Target, a polymerase nucleotidyl transferase domain-containing protein from Hyphomicrobiales: MRPSAALRARMGAVRAVIARYPVQNPRIFGSASRGDDLDGSDLDLLVDPMETTTLFDLAGLKLELEALLGVAVDIATPLALRSGIDRAIADDLRPL

Starting binder, a 117-residue nanobody (VHH): QVQLVESGGGLVQAGGSLRLSCAASGITFIAYSFAWYRQDPGKQRALVARILLGGSAYYDDSVKGRFTISRDNAKNTVHLQMNSLKPEDTAVYYCNAVPVLTGTQYWGQGTQVTVSS

The site on the target has an acidic patch, with D44 and D74 on strands and D42 and the aromatic F29 in nearby loops. It continues along the stretch from T77 to I89 and takes in a largely nonpolar surface around P49 and L55. The binder starts with CDR2 on the acidic patch, CDR3 reaching from target A80 to L55, and framework residues Y37 and L47 against target S83 to I85. Numbering is sequential along each chain and follows no antibody scheme. All structures here are models, and every effect on binding is predicted from them rather than measured.

Candidate 1 is Y58T. In CDR2, Y58 lies against target F29, G30, D44 and I85 and hydrogen-bonds to D44. In the prediction, the change seems to hurt badly. The variant cannot be placed reliably, so its contacts are unknown, but threonine is probably too short to cover the surface that the ring spans.

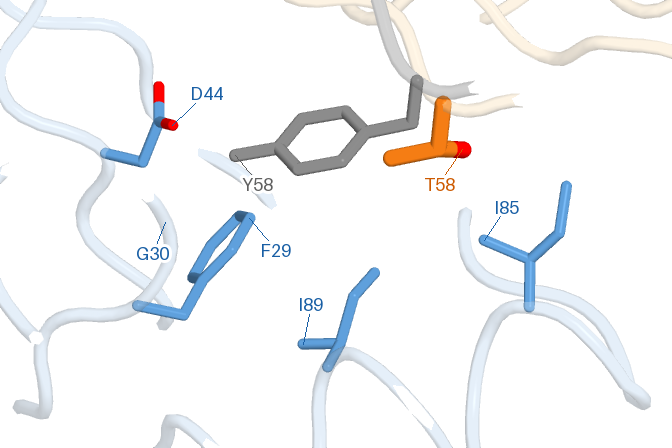
Y58T near target F29, G30, D44, I85 and I89, with the old side chain gray, the new one orange and target residues blue. Each close-up shows one of several predicted models, with close polar atoms joined by dashes; some don't hold up in repeat predictions, and the text doesn't count them.

Candidate 2, Y58F, keeps that ring and removes the hydroxyl that bonds to target D44. The variant is predicted to bind less strongly than the incumbent, which is still the starting design. F58 touches target F29, D44 and I89 without the hydrogen bond. The loss is milder than with threonine, suggesting that ring and hydroxyl both contribute.

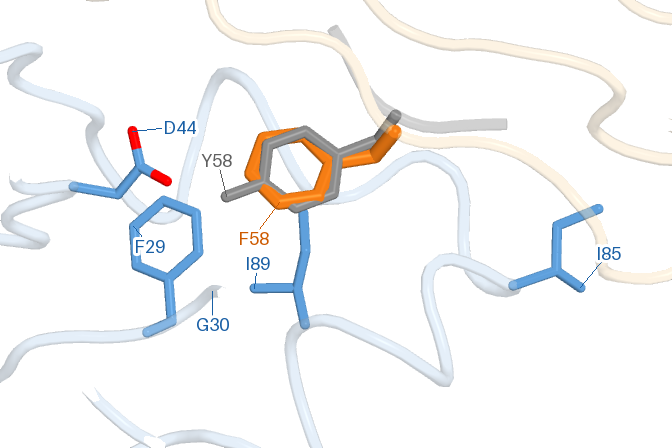
Y58F with target F29, G30, D44, I85 and I89.

Candidate 3 is L53S, at a CDR2 leucine that only grazes target D74 and I75. L53S appears detrimental to predicted binding. No dependable pose emerges, and the faint original contacts do not explain the loss. Leucine may help to shape the loop.

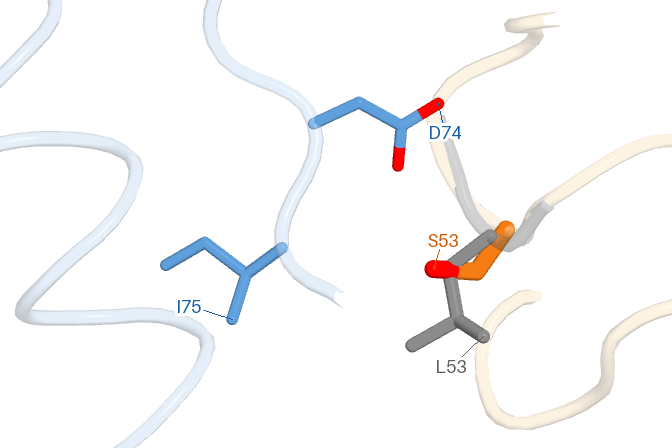
L53S beside target D74 and I75.

Candidate 4 is Y58F/V100L. Y58 supplies the ring and the bond to target D44, while V100 in CDR3 rests on target A80 and hydrogen-bonds through its backbone to T77. According to the prediction, the variant binds worse than the incumbent. Its placement is uncertain. Since Y58F is already unfavorable alone, the effect of the longer side chain at 100 remains open.

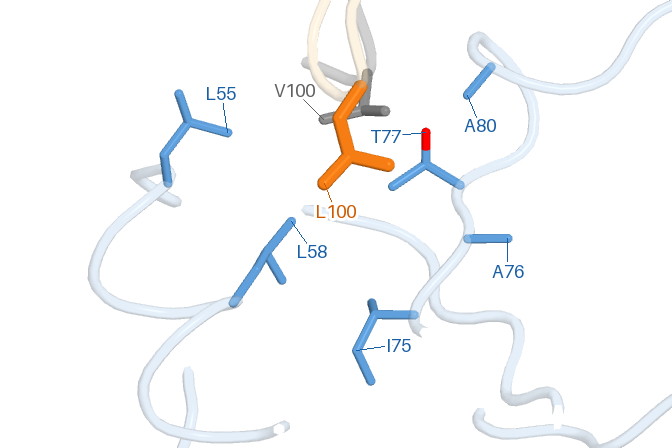
V100L among target L55, L58, I75, A76, T77 and A80.

Candidate 5 is G103F, at a CDR3 glycine in marginal contact with target L79. The modelled variant engages the target less strongly than the incumbent does. There is no trustworthy pose to inspect. A bulky ring may crowd this edge, or the loop may need the backbone freedom of glycine.

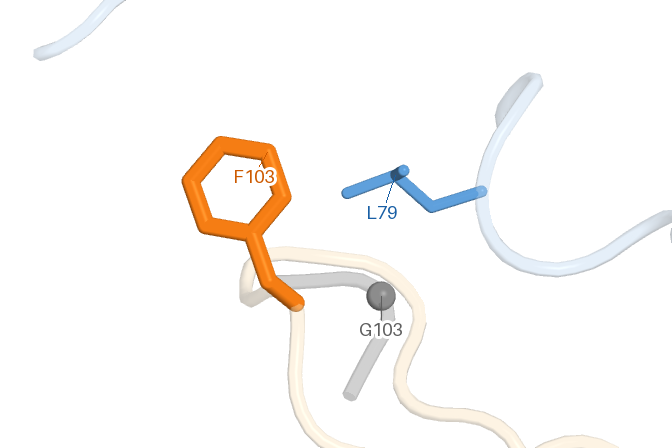
G103F next to target L79.

Candidate 6 is L101P. This CDR3 leucine nestles among target P49, T53, T54 and L55. The change seems to hurt computed binding, and the variant finds no convincing position. Proline has less reach and restricts the backbone, either of which could spoil the fit to this patch.

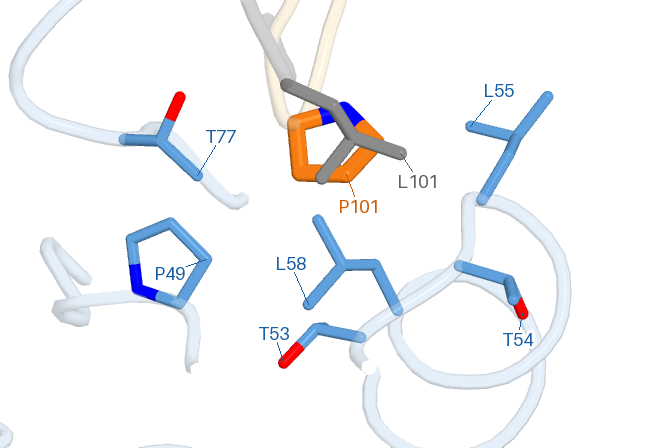
L101P with target P49, T53, T54, L55, L58 and T77.

Candidate 7 is I30S, at a CDR1 residue with no persistent target contact. The variant is expected to bind about as strongly as the incumbent. S30 likewise finds no steady partner, which probably explains the tolerance, although binder Y58 loses touch with target I85. The change is not kept.

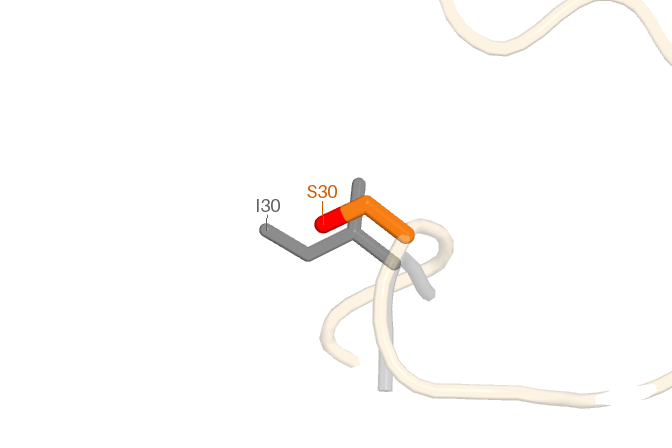
I30S, with no target residue close enough to be drawn.

Candidate 8 is R50F. At the start of CDR2, R50 hydrogen-bonds to the backbone of target A80 and leans on L81. R50F appears beneficial to predicted binding and becomes the incumbent. F50 gives up the hydrogen bond and sits against target L81 and I85. Elsewhere, binder L101 gains target L58, and binder Y58 loses target I85. An aromatic ring probably suits these aliphatic neighbors better than a charged group, which is costly to shield from water.

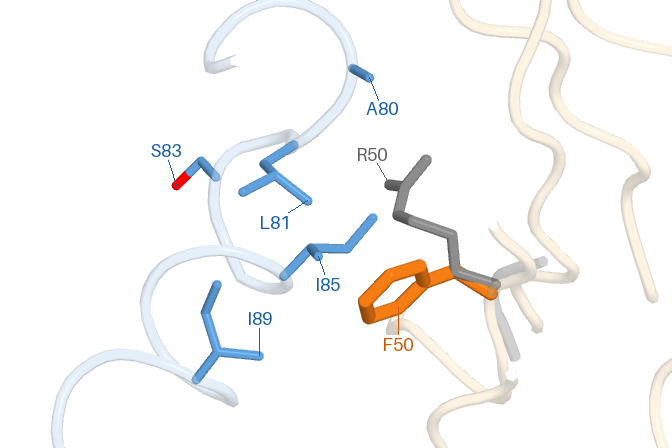
R50F with target A80, L81, S83, I85 and I89.

Candidate 9 adds S33T/P99N to the R50F design. S33 in CDR1 hydrogen-bonds to the backbone of target A80, and P99 in CDR3 rests against target L79. According to the prediction, the variant binds far better than the incumbent, and both changes carry forward. T33 keeps the bond, presses against A80, and adds side-chain and backbone hydrogen bonds to target R82. N99 only brushes A80. Binder A35, L47 and F50 also gain contact with R82, so enclosing this arginine is a plausible source of the gain, though the pair alone cannot show which change is responsible.

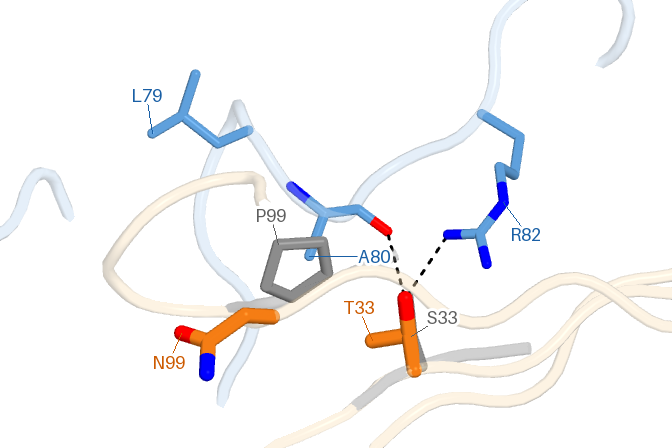
S33T/P99N with target L79, A80 and R82.

Candidate 10, T33S, reverts the threonine that engages target A80 and R82 while retaining N99. In the model, the variant engages the target about as strongly as the incumbent does, so T33 stays. Serine makes the same contacts, with small shifts at binder L52, L53 and V98. The methyl group looks dispensable, which points to P99N as the main cause of the previous gain. Since N99 hardly meets the target, removing proline may work by letting CDR3 rearrange.

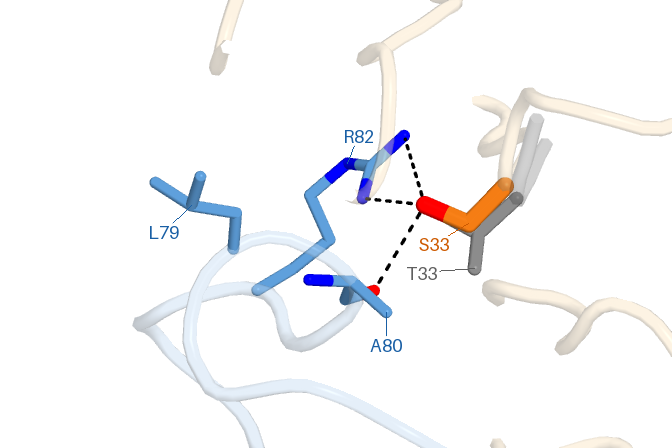
T33S with target L79, A80 and R82.

Candidate 11 is F34P, at a CDR1 residue that just skims target R82. The change seems to hurt predicted binding severely. P34 has no lasting contact, binder I30 and A31 leave target L55, and binder T33 loses its bond to target A80. New contacts from binder Y58 and G103 do not compensate. This side chain usually faces the nanobody core, so proline probably distorts the support for CDR1.

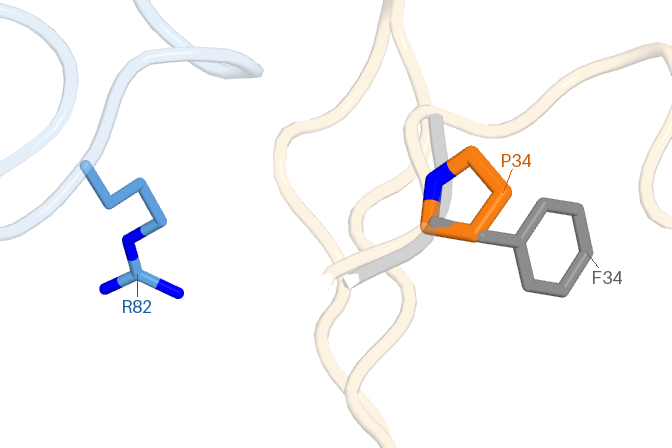
F34P beside target R82.

Candidate 12 is L53K. In the incumbent, the backbone of L53 hydrogen-bonds to target D74. The variant is predicted to bind far less strongly, and its pose is unresolved. A nearby acid is apparently not enough to make lysine useful. Together with L53S, this suggests that the position prefers a nonpolar side chain.

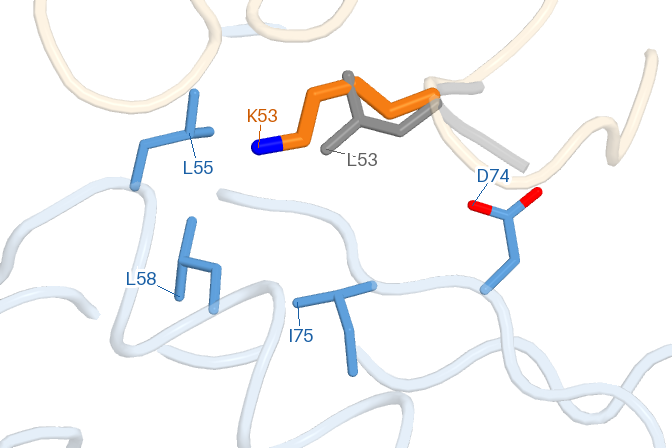
L53K laid onto the earlier design's pose, with target L55, L58, D74 and I75.

Candidate 13 is N96L/L101V, both in CDR3. N96 hydrogen-bonds to target R82, and L101 covers target P49, T53, T54, L55 and L58. The pair appears highly detrimental to modelled binding. L96 makes no stable contact, and V101 reaches only L55. Binder T33 also loses its bonds to R82 and binder I30 leaves L55, although binder G103 gains a backbone bond to R82 and Y58 meets target D44. Both a polar anchor and a nonpolar one seem weakened, and their shares cannot be separated.

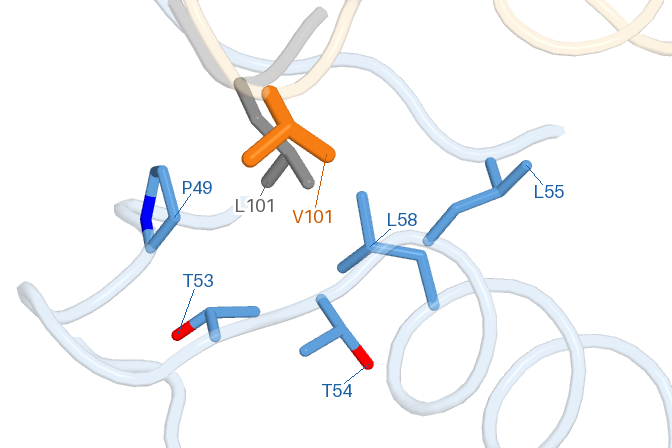
L101V with target P49, T53, T54, L55 and L58.

Candidate 14 is L52N. This CDR2 leucine lies against target F29, D74 and A76. According to the prediction, the variant binds better than the incumbent, which it replaces. N52 leaves F29, stays against D74 and A76, and hydrogen-bonds to D74 and the backbone of target I75. Binder Y58 regains target I85, while binder F50 leaves target I89 and binder L53 and S56 each give up an interaction with D74. An amide probably serves the carboxylate better than a similarly sized hydrocarbon, which covers it without offering a hydrogen bond.

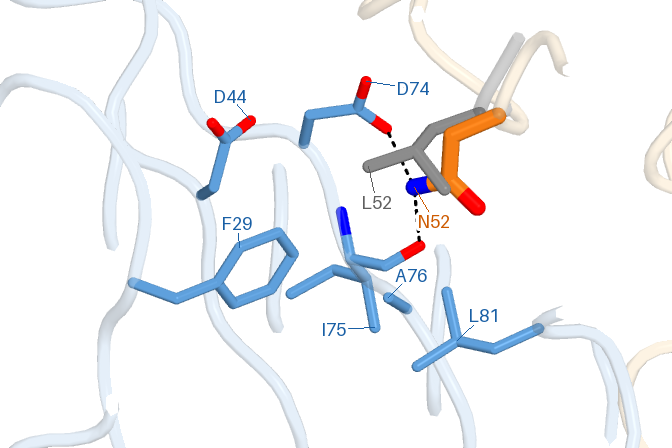
L52N with target F29, D44, D74, I75, A76 and L81.

Candidate 15 is N96I/L101S. N96 now bonds to target R82 through both side chain and backbone, and L101 contacts target P49, T53, T54 and L58. As computed, the variant engages the target far less strongly than the incumbent does. It yields no reliable pose. As in candidate 13, the likely cost is losing the amide at 96, the nonpolar reach at 101, or both.

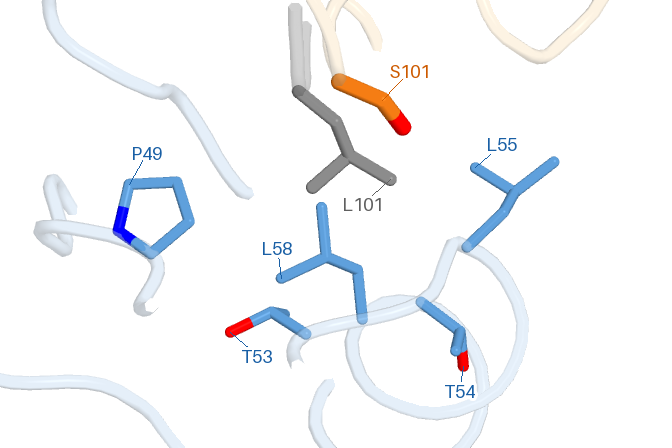
L101S laid onto the earlier design's pose, with target P49, T53, T54, L55 and L58.

Candidate 16 is L53F/T102S. L53 lightly touches target D74 and I75, and T102 in CDR3 grazes target L79. The pair seems to hurt predicted binding. F53 reaches target L55, L58 and A59, while S102 remains marginal. Binder S56 regains close contact with D74, but binder T33 loses its backbone bond to target R82. The larger ring may shift the binder at the expense of that bond, although an effect of T102S cannot be excluded.

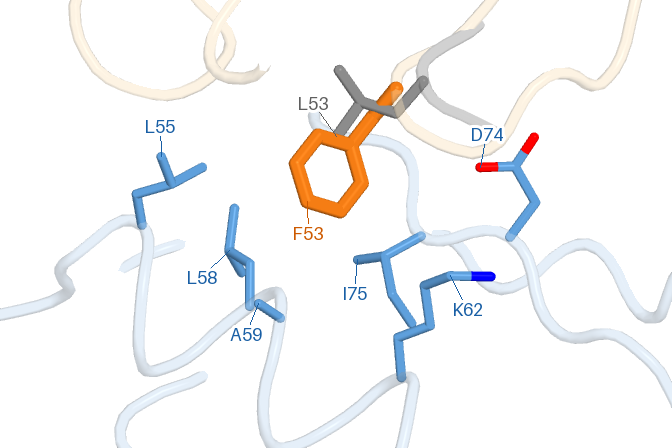
L53F with target L55, L58, A59, K62, D74 and I75.

Candidate 17 is S56M. In CDR2, the S56 hydroxyl bonds to target D44 and D74, and its backbone also bonds to D74. The variant is predicted to bind about as strongly as the incumbent and is not kept. M56 retains the backbone bond and lies against target F29 and D44. Binder Y58 trades target F29 for A88, and binder A35 and Y37 lose target R82. The new packing may roughly offset the lost hydrogen bonds.

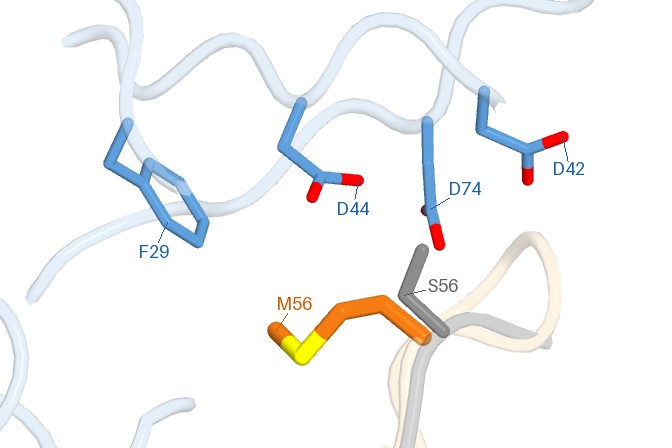
S56M with target F29, D42, D44 and D74.

The best design overall carries S33T/R50F/L52N/P99N. It is predicted to bind far better than the start, and its interface is modelled with confidence.

Final sequence: QVQLVESGGGLVQAGGSLRLSCAASGITFIAYTFAWYRQDPGKQRALVAFINLGGSAYYDDSVKGRFTISRDNAKNTVHLQMNSLKPEDTAVYYCNAVNVLTGTQYWGQGTQVTVSS

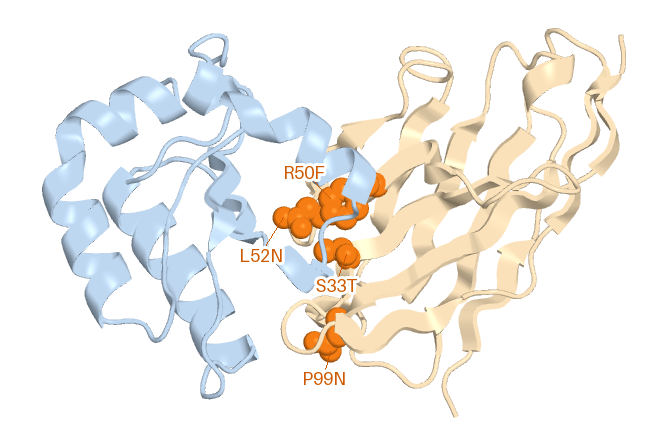
The whole final complex, with the target pale blue, the binder pale orange and the side chains of S33T/R50F/L52N/P99N as orange spheres.

The predictions favor a binder that surrounds target R82, with hydrogen bonds from threonine or serine at 33 and asparagine at 96, and packing from A35, Y37, L47, F50 and V98. Asparagine in place of proline at 99 seems to enable this arrangement. At binder position 50, phenylalanine suits target L81 and I85 better than arginine does.

At the acidic patch, they favor neutral hydrogen-bond donors: asparagine at 52 and the backbone of 54 to 56, all directed at target D74. Position 56 accepts serine or methionine, while 58 does best with tyrosine against target F29. In CDR3, the favored design keeps the backbone bond from V100 to target T77, and a leucine at 101 spanning target P49, T53, T54 and L58.

The predictions argue against proline at binder positions 34 or 101, serine or lysine at 53, threonine or phenylalanine at 58, and phenylalanine at 103. They also disfavor L53F/T102S, and a nonpolar residue at 96 combined with a smaller one at 101, both seen only as pairs. Positions 34, 53 and 103 suggest that a residue with little target contact is not necessarily free to change.